A phenylalanine near the end of a helix is the most distinctive residue of this site on AcuB, a bacterial acetoin utilization protein. Around it, helices present small and medium nonpolar side chains bordered by glutamates. The binder is a 94-residue miniprotein that lays a sheet and a loop against this surface. All structures and outcomes here are model predictions, so experiments might tell a different story.

The target sequence is MLVRSRMTRDVITASPTMTVAEAIAITREHRIRHLPVVERDRLVGVASDRDLRLAIPAQGSMPDRERQALMESTRVADVMVREVITVAPDAPVEEAAALLAEHRIGCLPVLSDGRLVGILTETDVLRAFVELFRAQGPSSRIEVRMPDRPGELARVVRLIGVDFKINITGLVVPPLSEGEALAIIHLQTLDPRDVIEALEKLGYEVGWPSLG

The starting binder sequence is STRTLEFSVEVKKGLLLYISARENKDGSISLFILFLKNGELVLVFARFNFDGEIEIPLKPFSSKVELSESDKELLKEVLKDIKEYIIDFFKSSQ

Here is the predicted structure of the unmutated complex.
């Protein structure tokens, strides 16, 4: 999962010279919580809906005319966060998700060559993981260690698909360690124990996450 | 390495935790836990340190559902039970 496949591309932005009054109106109209601030195609900050509203003196703390004048003269640059945590479009969504959680922030501007190309939110991250896990359906996940040589994977797949008549819904063989292959296999069954036992009898080491 | 480990754990009748674990460059492990609470999907972040200690912010993503103290204790117990499996998975590649 890459950030560029999950990000919003048509990002609504502000300029540093935009007034707080204008920025608040934009956040309300578009129902957004974060407004990236761009100057000459460069990200210079982010203004949150909360930061914009906190920049406004409480109603009744000064004459209404003076309060309105302040809102119309205070600029986004005066209230924006300038040190913005960002992410690259080719970064893993998992890496972006960790940044959101660790820094307790609601969005990440996506930069490519110093230019704003998108925004990734907590909601985009949630959707990405929902889609990841829904695609797997009701299944078991096992890990099969085998010698890194021709025919070993085919032998495992045949046992599962032909002998047990179980559909394989996912198969990943990540980069190898020293002369071994690891096959990560998603089986269309709730109980892989008979498959595991059969694979172990053939000499394969099989992992299956279990609480007991 | 950017390997991930995805699996599910049943903690109650009909309740599954869908877990994605990712090893970070510093050797810590980031965990993303998806489950249903009150009819809503909740995604929670947690982390294991190098020495296997659980460092858990347990922060939900874009969820309007708060985690109760019993929810947090359940998640901690599950993570404790699967900790060695996850650590061994990532160690076994090197």
């Amino acid at each position: 999962m890459l950030v560029r496949s999950r990000m919003t591309r048509d990002v609504i932005t502000a300029s540093p010279t935009m007034t707080v009054a204008e920025a608040i109106a934009i956040t309300r109209e578009h129902r957004i919580r974060h407004l990236p601030v761009v100057e000459r195609d460069r990200l210079v900050g982010v203004a949150s809906d909360r930061d914009l509203r906190l920049a406004i003196p409480a109603q009744g703390s000064m004459p209404d005319r003076e309060r309105q004048a302040l809102m119309e003269s205070t600029r986004v640059a005066d209230v924006m966060v300038r040190e913005v945590i960002t992410v690259a479009p080719d970064a893993p969504v998992e890496e972006a998700a960790a940044l959101l959680a660790e820094h307790r922030i609601g969005c990440l501007p996506v930069l490519s060559d110093g230019r704003l190309v998108g925004i990734l939110t907590e909601t985009d991250v949630l959707r990405a993981f929902v889609e990841l896990f829904r695609a797997q359906g009701p299944s078991s996940r096992i890990e099969v260690r085998m010698p890194d040589r021709p025919g070993e994977l085919a032998r495992v797949v045949r046992l599962i698909g032909v002998d047990f008549k179980i559909n394989i819904t996912g198969l990943v063989v990540p980069p190898l360690s020293e002369g071994e292959a690891l096959a990560i296999i998603h089986l269309q069954t709730l109980d892989p124990r008979d498959v595991i036992e059969a694979l172990e009898k053939l000499g394969y080491e099989v992992g299956w996450p279990s609480l007991g | 390495s950017t390997r991930t480990l995805e699996f599910s754990v049943e903690v109650k009748k009909g309740l599954l935790l869908y877990i994605s674990a990712r090893e970070n460059k510093d050797g810590s492990i980031s965990l993303f836990i998806l489950f249903l609470k009150n009819g809503e999907l909740v995604l929670v972040f947690a982390r294991f340190n190098f020495d296997g200690e659980i460092e858990i912010p347990l922060k939900p993503f874009s969820s309007k559902v708060e985690l109760s103290e019993s929810d947090k204790e359940l998640l901690k117990e599950v993570l404790k039970d699967i900790k060695e499996y996850i650590i061994d998975f990532f160690k076994s590649s090197q």

Each variant carries one replacement in the binder and is compared with the working design, the best one so far.

Would you agree that S30E is a better binder than the starting design? The prediction disagrees: it binds far worse. Binder Ser30, on the third strand, only grazes target Ala98, and with glutamate there the model finds no reliable binding arrangement. A longer, negatively charged side chain may be hard to fit beside Ala98 and the similarly charged target Glu94.

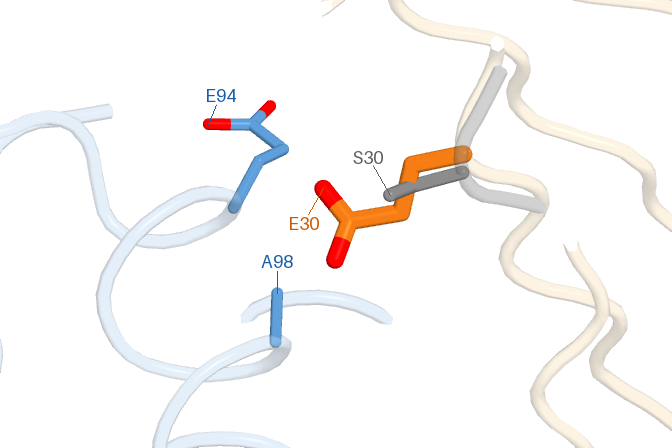
S30E is overlaid on the earlier pose, with the old side chain in gray, the new one in orange, and target Glu94 and Ala98 in blue. Each close-up shows one of several predicted models, with close polar atoms joined by dashes; only those that persist from model to model count as bonds in the text.

Is F32H beneficial, detrimental or neutral? It is predicted to be strongly detrimental. Binder Phe32, also on the third strand, rests against target Glu94, Ala97 and Phe129, whereas the histidine variant cannot be placed with confidence. Histidine keeps a flat ring, but a smaller and more polar one, which probably covers this largely nonpolar patch poorly.

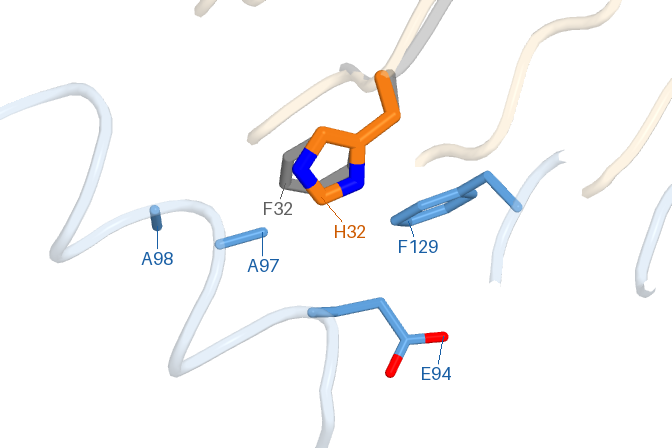
F32H is overlaid on the earlier pose beside target Glu94, Ala97, Ala98 and Phe129.

Is it correct to say that E6R outperforms the working design? No, its predicted binding is on par. Binder Glu6, on the first strand, leans on target Phe133. Arginine keeps that contact, reaches target Gln136 and forms a salt bridge with target Glu94, while binder Ser20 gains contact with Phe133. The additions bring no clear benefit, perhaps because an exposed salt bridge barely repays the cost of shedding water and restraining a long side chain. Glu6 stays.

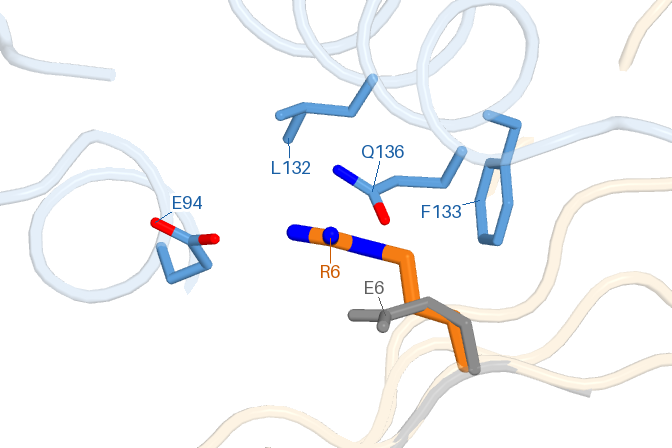
E6R is shown in the variant's pose with target Glu94, Leu132, Phe133 and Gln136.

Would you call L43F a gain or a loss for binding? It looks like a large loss in the model. Binder Leu43, on the fourth strand, nestles against target Val125, Leu126 and Phe129, and the phenylalanine variant has no dependable pose. Both side chains are hydrophobic, so shape is the likely problem: a broad, rigid ring may not fit where the branched leucine does.

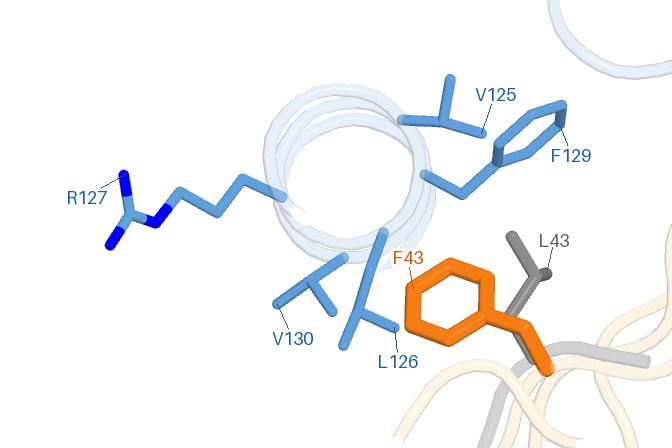
L43F is overlaid on the earlier pose among target Val125, Leu126, Phe129 and Val130.

Would ordering F61R give me a better binder than I have now? No, it is expected to give a far worse one. Binder Phe61 reaches from a loop into a pocket formed by target Ala97, Leu100, Ala101, Glu122 and Val125. With arginine, no convincing complex emerges. Although Glu122 offers an opposite charge, the rest of the pocket is nonpolar, and it probably suits an uncharged ring much better than a group that needs water or hydrogen-bond partners.

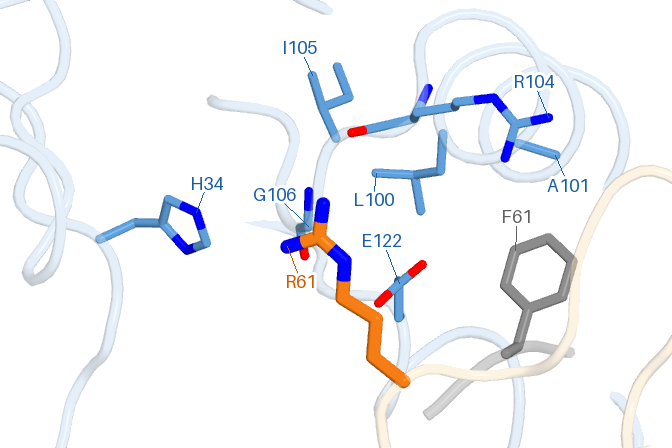
F61R is overlaid on the earlier pose near target Leu100, Ala101, Arg104 and Glu122.

Is the binder worse after F32M? Yes, it is predicted to bind much worse. The original ring at binder position 32 spans target Glu94, Ala97 and Phe129, and methionine leaves the placement of the binder uncertain. Methionine is nonpolar, so polarity alone cannot account for both this result and the histidine one. The breadth and stiffness of the phenyl ring seem to matter too.

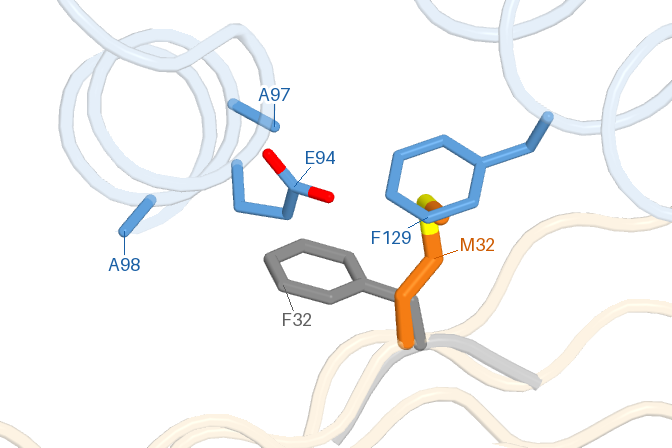
F32M is overlaid on the earlier pose beside target Glu94, Ala97, Ala98 and Phe129.

Would you agree that F45Y is a better binder than the working design? The prediction agrees: it binds better. Binder Phe45, on the fourth strand, lies across target Ala98, Ala101 and Glu102. Tyrosine keeps all of that packing and adds a hydrogen bond to Glu102. The position sits where nonpolar surface meets an acidic rim, which plausibly suits a ring tipped with a hydroxyl. F45Y is carried into the working design.

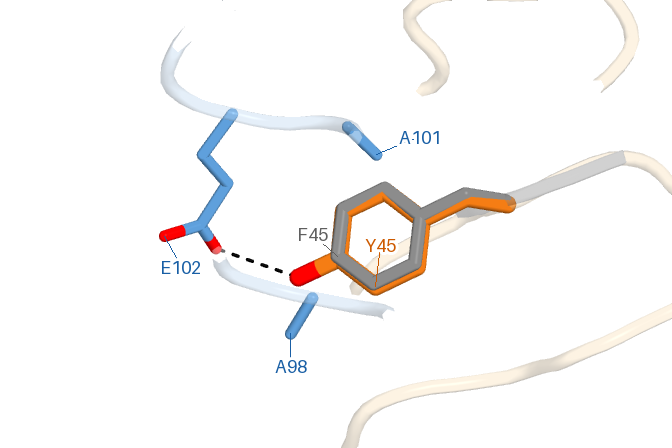
F45Y is shown in the variant's pose with target Ala98, Ala101 and Glu102.

Which word fits S20P: beneficial, detrimental or neutral? Detrimental, and by a wide computed margin. In the working design, binder Ser20 on the second strand touches target Phe129 and Phe133, but proline touches only Phe129. The binder shifts, so that its Glu6 loses target Phe133 and its Leu34 loses target Val130. A new salt bridge from binder Lys59 to target Glu122 does not make up the difference. Proline lacks a backbone amide hydrogen and fits poorly within a sheet, so it may distort the strand.

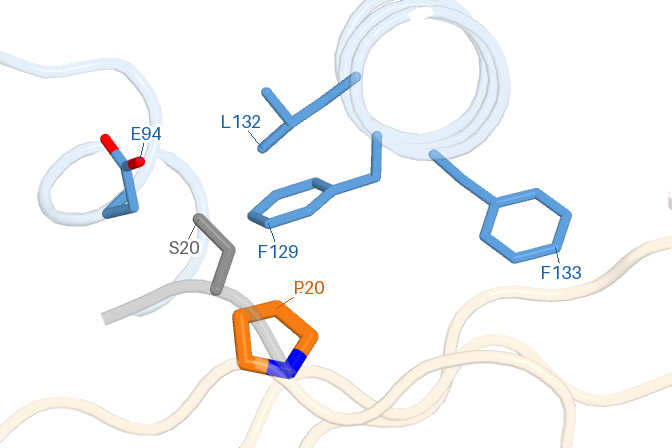
S20P is shown with target Glu94, Phe129, Leu132 and Phe133.

Is it fair to say that S8I outperforms the working design? No, it is modelled as falling far short. Binder Ser8, on the first strand, has no consistent contact with the target, yet isoleucine here leaves the model unsure how the proteins meet. The contacts do not explain this result.

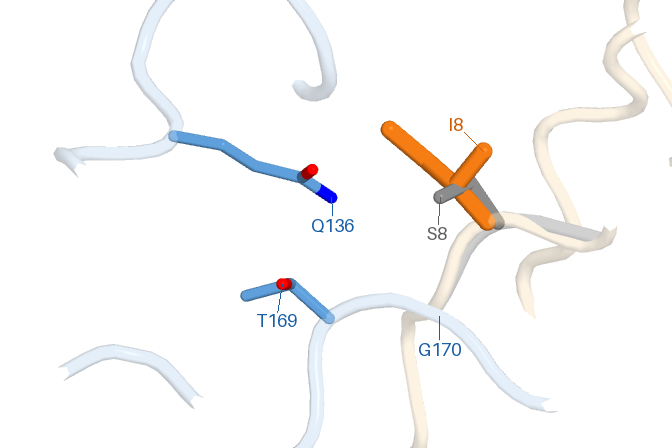
S8I is overlaid on the earlier pose near target Gln136, Thr169 and Gly170.

In your view, is L34E a gain or a loss? It is seemingly a heavy loss of predicted binding. Binder Leu34, on the third strand, sits against target Val130 and Phe133, and the glutamate variant yields no trustworthy arrangement. Neither of those target side chains can pair with a carboxylate, so the replacement probably trades hydrophobic packing for a charge that is costly to bury.

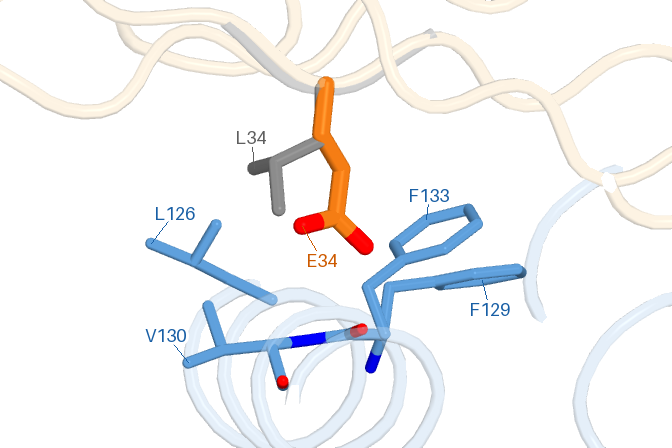
L34E is overlaid on the earlier pose among target Leu126, Phe129, Val130 and Phe133.

Would ordering F32L get me a better binder? No, the prediction is for a much weaker one. With Tyr45 in the working design, binder Phe32 contacts target Ala98 as well as Glu94, Ala97 and Phe129. The leucine variant does not settle into a credible pose. Leucine is hydrophobic but shorter and not flat, so it may be unable to bridge these residues, a reading that agrees with the methionine result.

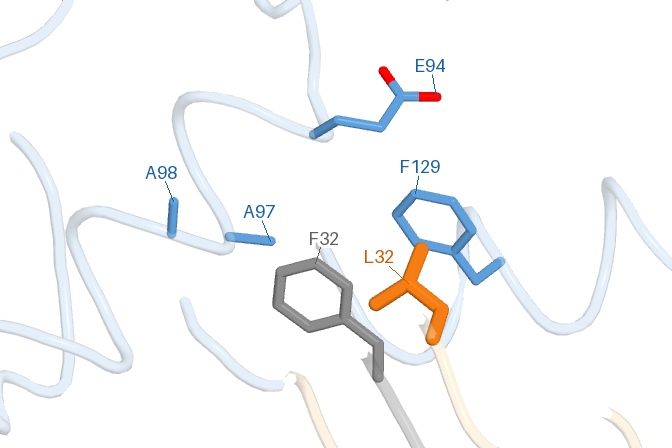
F32L is shown with target Glu94, Ala97, Ala98 and Phe129.

Does F32N leave the binder worse than the working design? Yes, its computed binding is far worse. The packing of binder Phe32 on target Glu94, Ala97, Ala98 and Phe129 again gives way to an uncertain complex. Asparagine is both small and polar. Taken with histidine, methionine and leucine, it suggests that this position needs size, flatness and nonpolar character together.

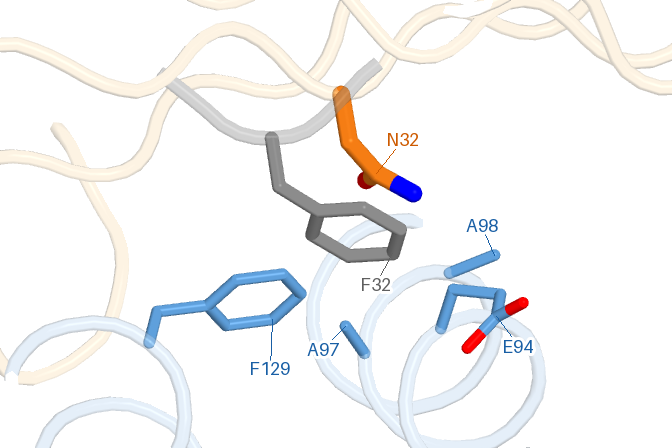
F32N is shown with target Glu94, Ala97, Ala98 and Phe129.

Would you agree that R22Y is a better binder than the working design? The model agrees, predicting better binding. Binder Arg22, on the second strand, lies against target Glu94 and forms a salt bridge with target Glu95. Tyrosine gives up the charge pairing but hydrogen-bonds to Glu95, and it packs on both glutamates and on target Pro92 in the adjoining loop. Rings stack well against proline, and this broader contact probably outweighs the lost salt bridge. R22Y joins F45Y in the working design.

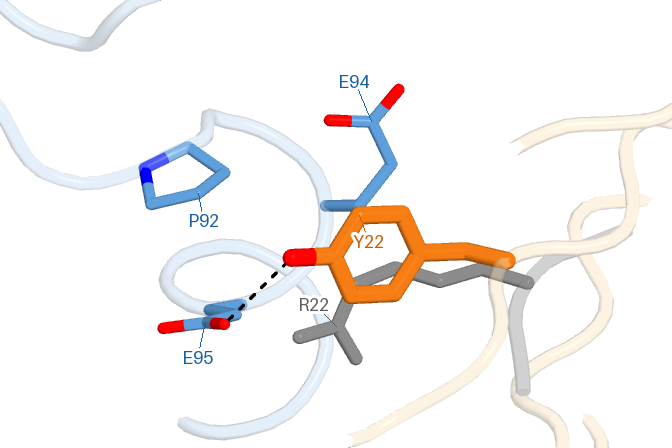
R22Y is shown with target Pro92, Glu94 and Glu95.

With both tyrosines present, is S20P beneficial, detrimental or neutral? It is predicted to be severely detrimental here as well. Binder position 20 again keeps target Phe129 and loses Phe133, and the binder moves. Its Glu6 comes away from target Leu132 and Phe133, and its Leu34 also leaves Phe133. New contacts, from binder Leu16, Tyr18 and Phe32 to target Phe133, Leu132 and Ala98 respectively, do not compensate. The repeat supports the inference that proline disturbs this strand.

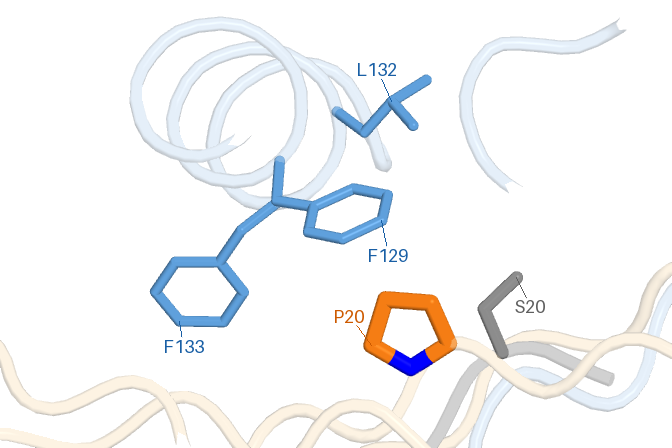
S20P is shown with target Phe129, Leu132 and Phe133.

Is it correct to say that S8R outperforms the working design? No, the two are about level in predicted binding. Neither serine nor arginine at binder position 8 holds a lasting contact with the target, although the pose shifts. The contacts do not reveal why arginine is tolerated when isoleucine, in an earlier background, is not. Ser8 stays.

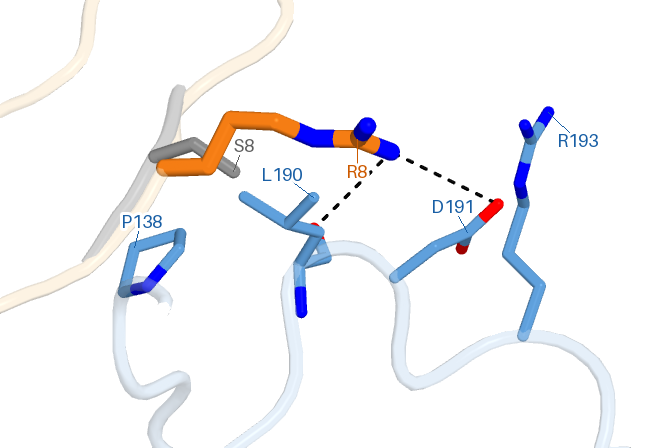
S8R is shown in the variant's pose near target Pro138, Leu190, Asp191 and Arg193.

The best design overall is R22Y/F45Y, which has a confidently modelled interface and is predicted to bind far better than the starting design.

Its sequence is STRTLEFSVEVKKGLLLYISAYENKDGSISLFILFLKNGELVLVYARFNFDGEIEIPLKPFSSKVELSESDKELLKEVLKDIKEYIIDFFKSSQ

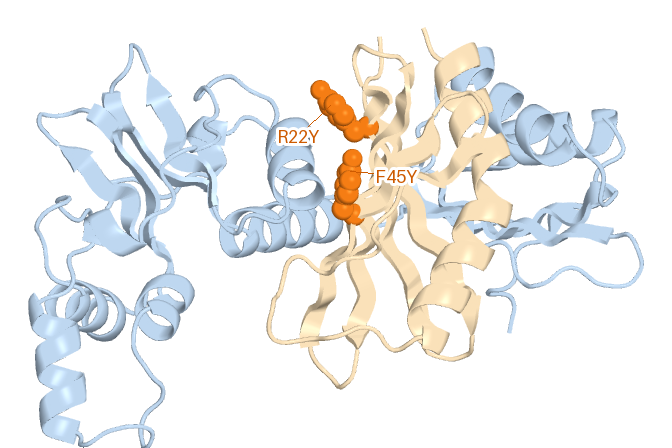
The final complex has the target in pale blue, the binder in pale orange, and the side chains that differ from the start as orange spheres.

What, then, does this target want from a binder? The predictions favor a closely fitted nonpolar core. On the binder, that means Phe32 against target Ala97 and Phe129, Phe61 in the pocket by target Leu100 and Val125, Leu43 against target Val125, Leu126 and Phe129, and Leu34 against target Val130 and Phe133. At the acidic rim they favor tyrosines that both pack and hydrogen-bond, with binder Tyr22 reaching target Pro92 and Glu95, and binder Tyr45 reaching target Glu102. The final model also has salt bridges from binder Arg47 to target Glu102 and from binder Lys59 to target Glu122, though neither binder residue is varied here.

Arginine at binder position 6 or 8 offers no predicted advantage. The predictions argue against charge at binder positions 34 and 61, glutamate at 30, a smaller or more flexible side chain at 32, phenylalanine at 43, isoleucine at 8 and proline at 20. They favor keeping the core as it fits and extending contact at its rim with rings that can hydrogen-bond to the target's glutamates.